Substitutions in a minibinder against VCH-CASS1

The target was the integron cassette protein VCH-CASS1 domain-containing protein from Pseudomonadota.

Target sequence: MARNLSTDADIDAYIAKVIQEAHHHAQWVAQIIQPLSDEVRNKLNLSPDTVEVYERNGNLARTCWVTLSGNRYVFTYDYGGRKIDLKERTLRGRLIHSFDNNTPTATIAAVVAQL

Starting binder sequence: DPLSDYDYFLMYFLYNIFLAADARAARRRGGSPRARRRARVFRFFEATAETGSRSAFRAFLRAFREFLRDD

Backbone model:
Amino acid sequence: MARNLSTDADIDAYIAKVIQEAHHHAQWVAQIIQPLSDEVRNKLNLSPDTVEVYERNGNLARTCWVTLSGNRYVFTYDYGGRKIDLKERTLRGRLIHSFDNNTPTATIAAVVAQL
Amino acid sequence: DPLSDYDYFLMYFLYNIFLAADARAARRRGGSPRARRRARVFRFFEATAETGSRSAFRAFLRAFREFLRDD
Repeated sequence: MARNLSTDADIDAYIAKVIQEAHHHAQWVAQIIQPLSDEVRNKLNLSPDTVEVYERNGNLARTCWVTLSGNRYVFTYDYGGRKIDLKERTLRGRLIHSFDNNTPTATIAAVVAQL
Repeated sequence: DPLSDYDYFLMYFLYNIFLAADARAARRRGGSPRARRRARVFRFFEATAETGSRSAFRAFLRAFREFLRDD
């Protein structure tokens, strides 16, 4: 049944539910989903930035490209380390940070603030 | 195939960045074409979270691209 998100409380409750589901399905990175996305959203709202998800041969490549203030970044998944990697410009670019459930929220904020 | 940790990360990440904020900004303007596109994204997001279906996930991404396009 379609959910009507008509109040801030309804939106917050649904986001909390979605994060709870992430702990079930994306357990190794679930705790950083909300703080990382919050920091990127805050930075993205200030500029004409872009977010792109790449798909190849009917399958999603495990990358998400973000342009923030004219600089290009990529999020990808390190399956061996069970971490979200943030890199400069390309998949072979400088590793800026690897995020997992042990990454403190303050570290996430500091990393995204410097992008 | 079941969805990976990254597929769920990406779905939640995109939802939080674009749709939660947009829904808060536009909560008083229901019924518009943009609000309908947002509701479609939400339905496929929910279906994907409930089922773990790759086809639901692809439908989410398609609806998400349509939501980003124009008013």

Every structure below, and every gain, loss or tie, was computed rather than measured.

Step 1, Y6E, came out behind the starting design in the prediction. Y6, in the binder's first helix, had rested against target R62, T63, T76, Y77 and I84 and hydrogen-bonded to the backbone of C64 and F75. The glutamate variant could not be placed reliably, perhaps because this enclosed site suited a negative charge poorly.

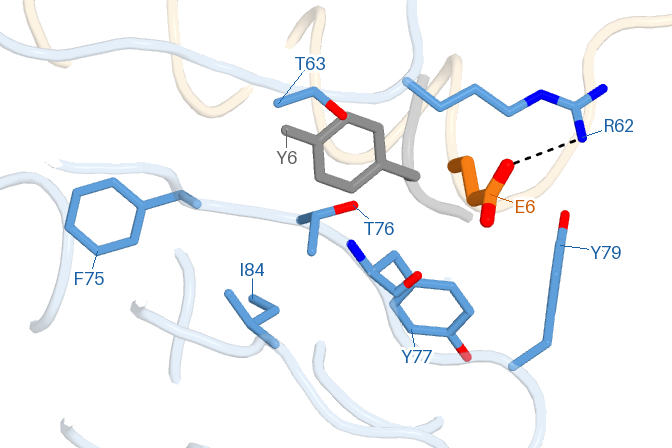
Y6E near target R62, F75, Y77 and I84, with the old side chain in gray, the new one in orange and target residues in blue. These views use one predicted model apiece and draw its polar contacts as dashes; the text counts only contacts that most of the models share.

In step 2, Y8R+F45W was disfavored by the calculation. Binder Y8 had lain against target H25, and F45, in the second helix, against target Y14 and V18. No dependable complex emerged, and the effect of the added charge could not be separated from that of the larger ring.

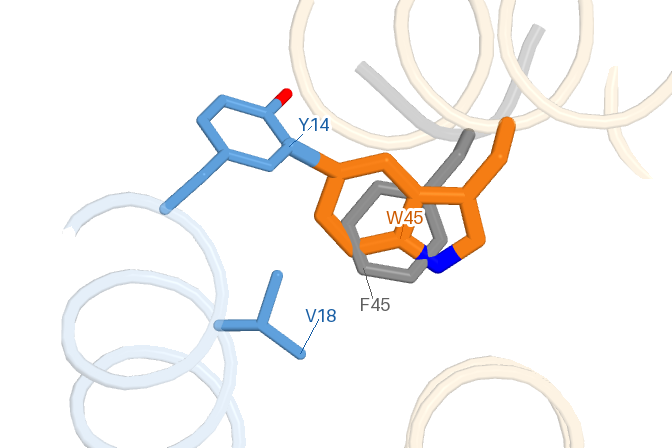
F45W beside target Y14 and V18.

Step 3 tried I17F+R58T, which fell behind the start. Binder I17 had sat against target S37, V40 and R41, while R58, in the third helix, formed a salt bridge with target E55 and a hydrogen bond to the G58 backbone. The variant's placement was uncertain; crowding by the ring and loss of the charge pair were both plausible causes.

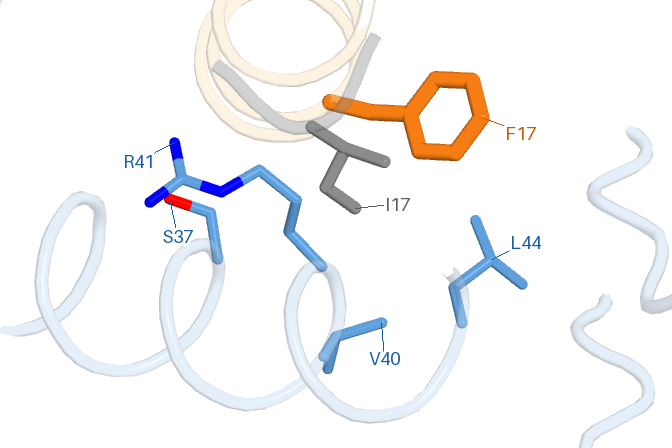
I17F laid onto the earlier pose, with target S37, V40, R41 and L44.

The calculation strongly favored step 4, F18V, which became the running best. In the binder's first helix, F18 had contacted target L44 and V51, whereas V18 touched L46. Binder I17 and F64 now reached target V51, and F64 also met V53, although some contacts lapsed, including the bond from binder Y6 to target C64. Removing the bulky ring may have let other side chains settle onto this hydrophobic patch.

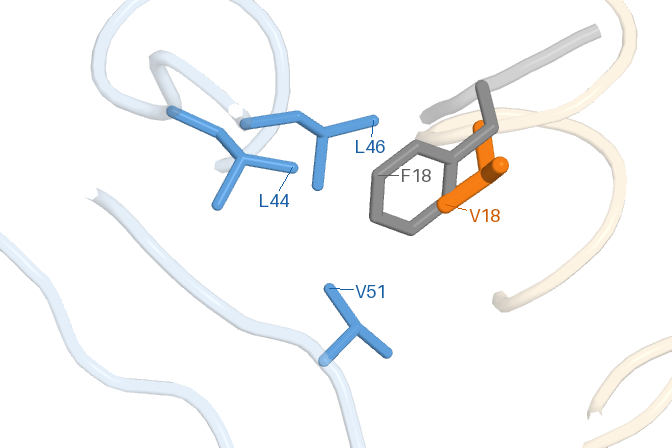
F18V among target L44, L46 and V51.

Y12R+A49L, in step 5, came out far behind the running best. Binder Y12 had covered target V18, A22 and I33, while A49 only grazed target E21 and H25. The variant had no trustworthy pose. Arginine seemed a poor match for the nonpolar surface under position 12, but the leucine could also have contributed.

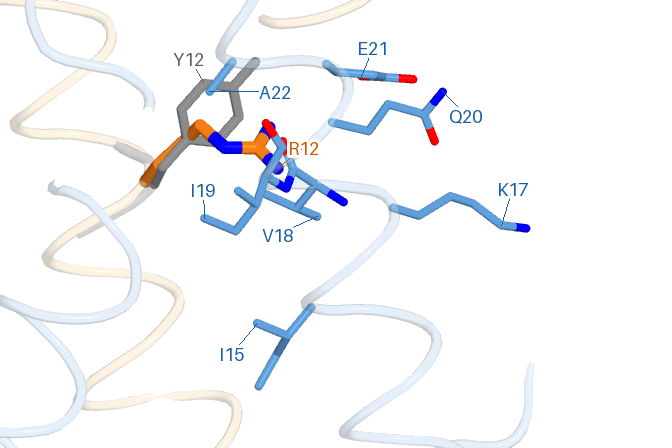
Y12R laid onto the earlier pose, near target V18, I19, E21 and A22.

Step 6 made the single substitution D7E and was disfavored. In this background, neither aspartate nor glutamate at this first-helix position held a steady contact with the target. Binder R24 stopped resting against target D8, but the local contacts did not explain the result.

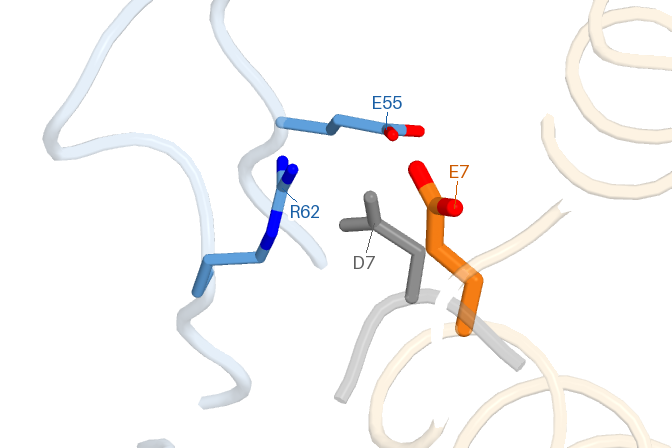
D7E with target E55 and R62.

With I17L+R29A, step 7 trailed the running best in the prediction. Binder L17 kept the contacts with target S37, V40 and R41 but missed V51, and position 29 had no lasting contact in either form. Nearby, binder N16 lost its hydrogen bond to target S37, and binder V18 left target L46. Isoleucine's branching may have fitted better, though it was not tested separately.

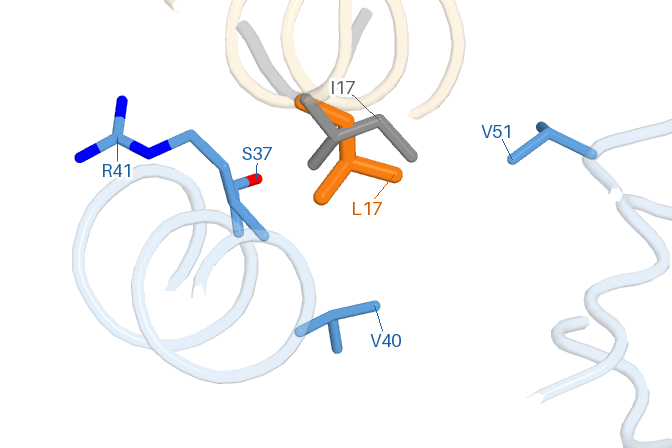
I17L against target S37, V40, R41 and V51.

Step 8, L10Y+F42R, was heavily disfavored. Binder Y10 kept leucine's contact with target C64 and added V53. In the second helix, R42 kept phenylalanine's contact with target Y14 but lost R3, and the salt bridge from binder R27 to target D8 disappeared. A hydroxyl in a nonpolar spot, or repulsion between binder R42 and target R3, could have outweighed the added contact.

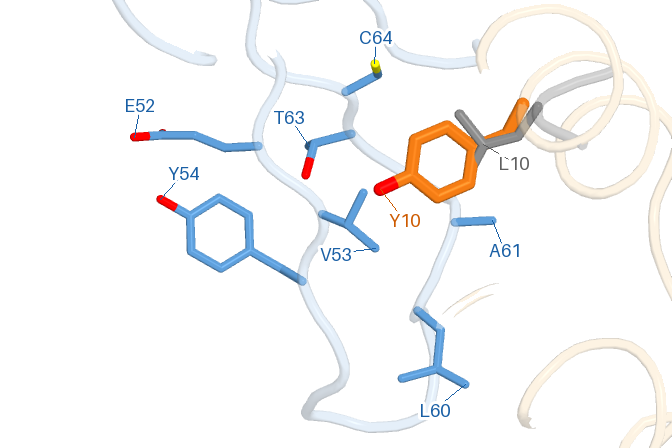
L10Y near target V53, L60, T63 and C64.

In step 9, the prediction put Y6L+R27H far behind. Binder Y6 had nestled among target R62, T76, Y77 and I84 and bonded to the F75 backbone, while binder R27 paired with target D8. No reliable arrangement was found for the variant. Leucine's side chain cannot hydrogen-bond and histidine is mostly uncharged, so either substitution might have removed a useful polar interaction.

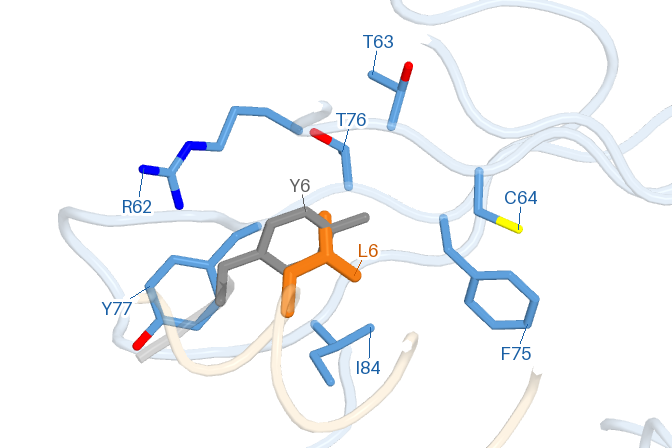
Y6L surrounded by target R62, F75, T76, Y77 and I84.

Step 10 combined Y12L+F42E and came out ahead, so both substitutions joined F18V in the running best. Binder L12 retained target V18 and I33 and exchanged A22 for I19, an aliphatic setting that plausibly suited leucine. E42 gave up the contact with target Y14 and only brushed R3, with a compatible charge but no salt bridge. Binder Y6 regained its bond to target C64, while binder Y8 reached target A26 and F57 returned to target L60. Neither substitution could take sole credit.

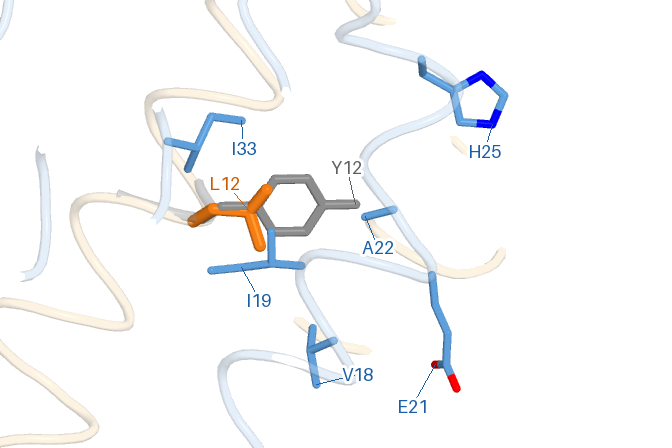
Y12L beside target V18, I19, A22 and I33.

Y8A+F57S, step 11, landed far behind in the calculation. Binder A8 still touched target H25 and A26 but no longer A22, and S57, in the third helix, scarcely reached target L60, where phenylalanine had rested. Binder L3 and D5 gained contacts, but F64 and L68 left target V51, and R65 lost its bond to the target V53 backbone. The pattern suggested that the third helix had loosened.

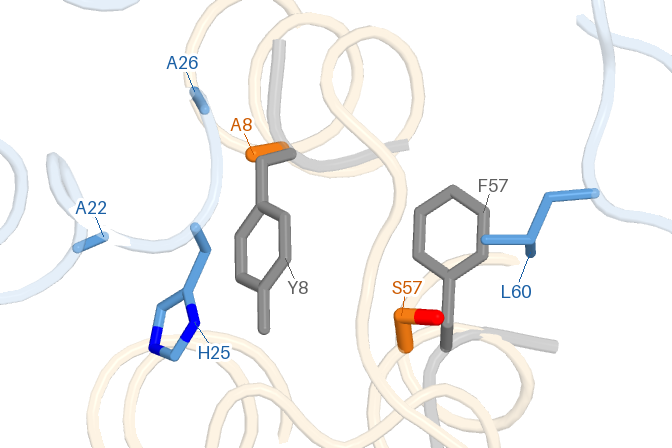
Y8A+F57S with target A22, H25, A26 and L60.

The calculation disfavored Y6F+E42D in step 12. Binder F6 kept tyrosine's neighbors but lacked its hydrogen bonds to the backbone of target C64 and F75. D42, like the glutamate before it, only skimmed the target's N-terminus. Despite gains elsewhere, binder N16 lost its bond to target S37, and I17 slipped off target S37 and V40. The missing hydroxyl was the likelier cause, though it was not isolated.

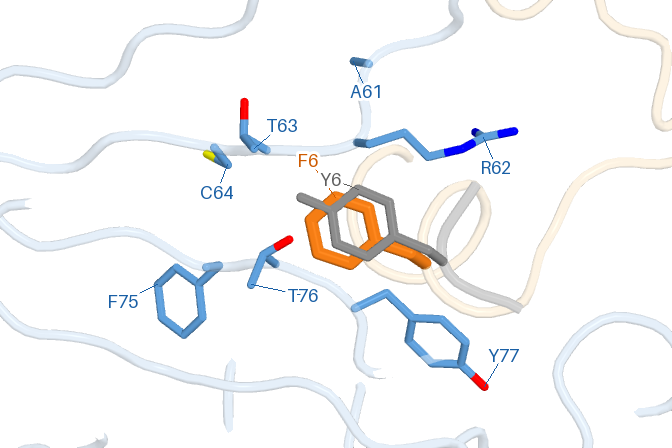
Y6F near target R62, T63, C64, F75 and Y77.

Step 13 introduced R27E+E46K and was strongly disfavored. In the running best, binder R27 hydrogen-bonded to the backbone of target L5 and S6, and binder E46 formed a salt bridge with target R3. The variant could not be positioned with confidence. Either charge reversal could have hurt, since glutamate cannot donate arginine's hydrogen bonds and lysine would face another positive charge.

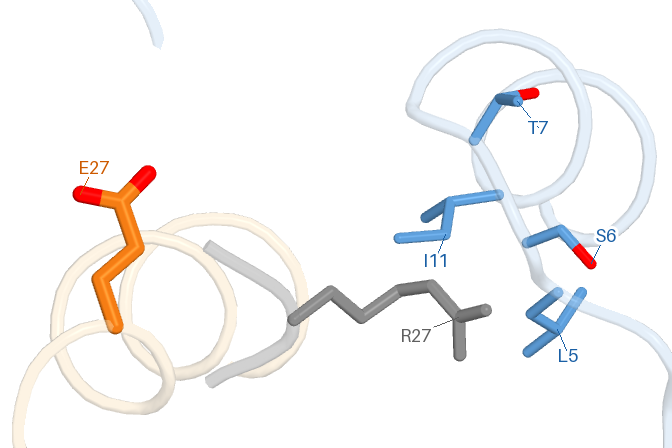
R27E laid onto the earlier pose, beside target L5, S6, T7 and I11.

In step 14, D5P+D7E came out far ahead, and both were carried into the running best. Binder D5 had contacted target A26, W28 and Y77, with a bond to the W28 backbone; P5 lay against A26, Y77 and Y79. E7 only grazed target L60, where D7 had had no steady partner. Binder S4 gained a hydrogen bond to target Y79, and Y8 gained one to the target I19 backbone. Proline often suits the start of a helix and sits well against aromatic rings. It was probably the main contributor, since D7E alone had been disfavored, albeit in an earlier background.

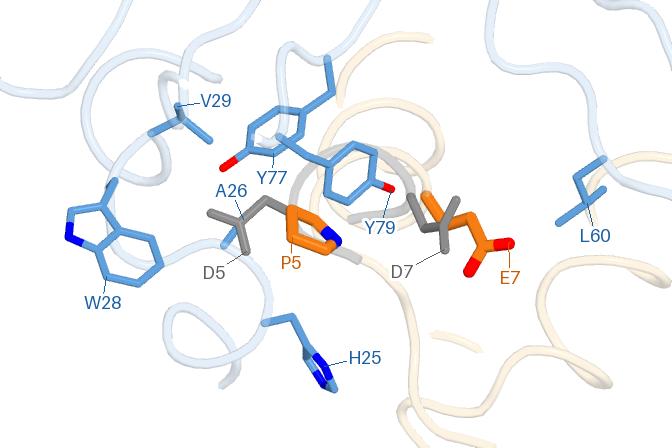
D5P+D7E with target A26, W28, L60, Y77 and Y79.

Step 15, A20I+R65N, fell far behind in the prediction. Binder A20 had been just within reach of target I11, and R65 had hydrogen-bonded to the target V53 backbone. With no dependable structure for the variant, the cause stayed open: isoleucine may have crowded the first helix against the target, or asparagine may have been too short to keep the bond.

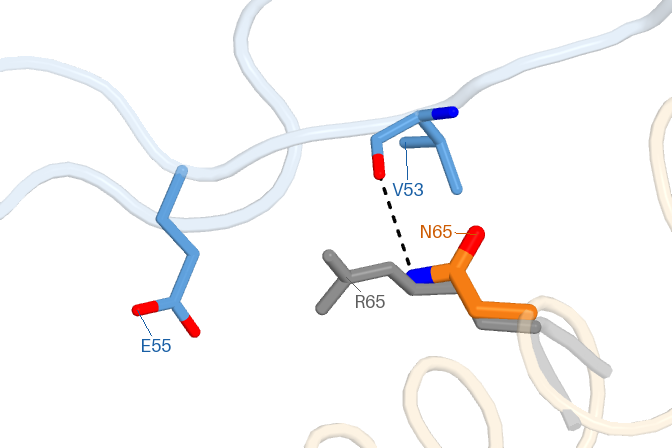
R65N near target V53 and E55.

N16Y was heavily disfavored in step 16. Binder N16 had touched target I15 and hydrogen-bonded to S37, D38 and R41, a polar cluster amid the first helix's hydrophobic contacts. The tyrosine variant gave no convincing pose. A large ring probably could neither fit the amide's space nor reproduce its bonds.

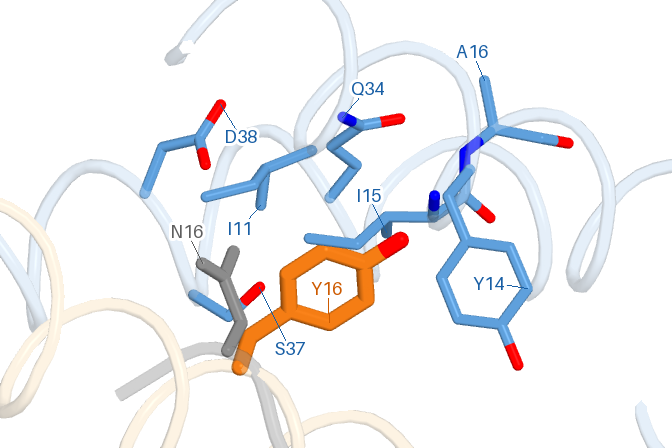
N16Y laid onto the earlier pose, among target I15, Q34, S37 and D38.

Step 17, P5D+L12Y, came out far behind. It restored two starting residues, replacing the binder proline that met target A26, Y77 and Y79 and the leucine that met target V18, I19 and I33. The variant could not be placed reliably. This supported the value of at least one of the earlier substitutions, without showing which.

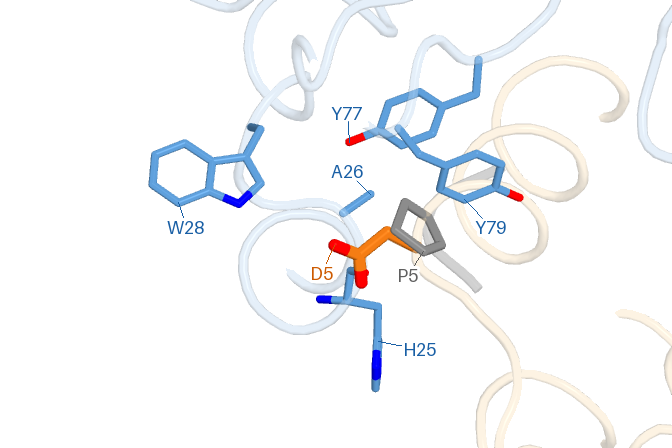
P5D beside target A26, W28, Y77 and Y79.

In step 18, Y6N came out about level with the running best, which kept its tyrosine. Binder Y6 had bonded to the backbone of target T63, C64 and F75; N6 instead bonded to the backbone of R62 and Y77 and touched Y77 and Y79. Hydrophobic contacts elsewhere were both gained and lost. At least in this background, an uncharged hydrogen-bonding side chain seemed able to stand in for the ring.

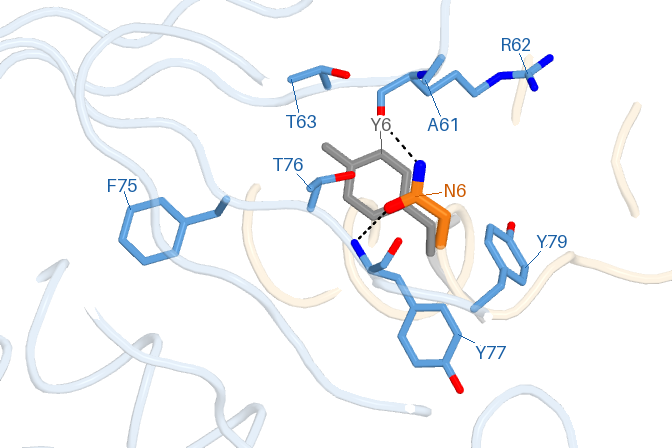
Y6N with target R62, T63, F75, Y77 and Y79.

The best design overall was that of step 14, carrying D5P+D7E+Y12L+F18V+F42E. It came out far ahead of the start, with a confidently predicted interface.

Final binder sequence: DPLSPYEYFLMLFLYNIVLAADARAARRRGGSPRARRRARVERFFEATAETGSRSAFRAFLRAFREFLRDD

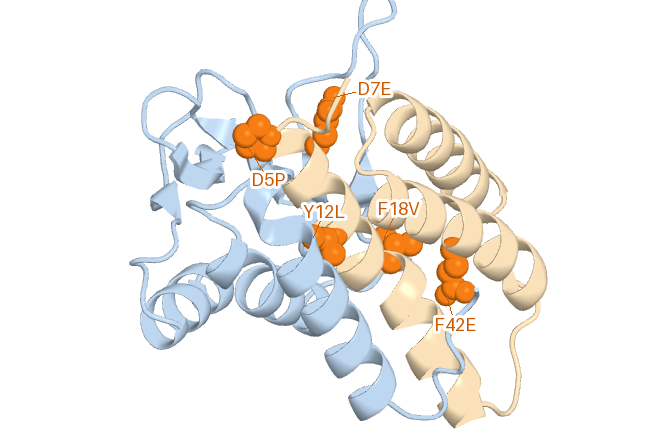
The whole final complex, with the target in pale blue, the binder in pale orange and side chains that differ from the start as orange spheres.

The predictions favored a binder whose first helix carried most of the interface. Its nonpolar F9, L10, L12, F13 and I17 covered a target surface including V18, I33, V40, C64 and F75, while binder N16 supplied a compact amide for target S37, D38 and R41. Valine rather than phenylalanine at binder position 18 was the clearest single gain. Proline at 5 and leucine at 12 each belonged to a favored pair. Position 6 did best with an uncharged side chain able to bond to the target backbone, either tyrosine or, in the final background, asparagine.

Around that core, the favored designs kept binder rings at Y8, F45 and F57, arginine at 27 near target S6, glutamate at 46 near the target's N-terminus, and arginines at 58 and 65 reaching the target backbone, though all were tested only in pairs. The calculations argued directly against glutamate at binder position 6 and tyrosine at 16. More tentatively, they argued against nonpolar side chains at 6, tyrosine at 10, replacing isoleucine at 17, added bulk at 20, and positive charge at 12, 42 or 46.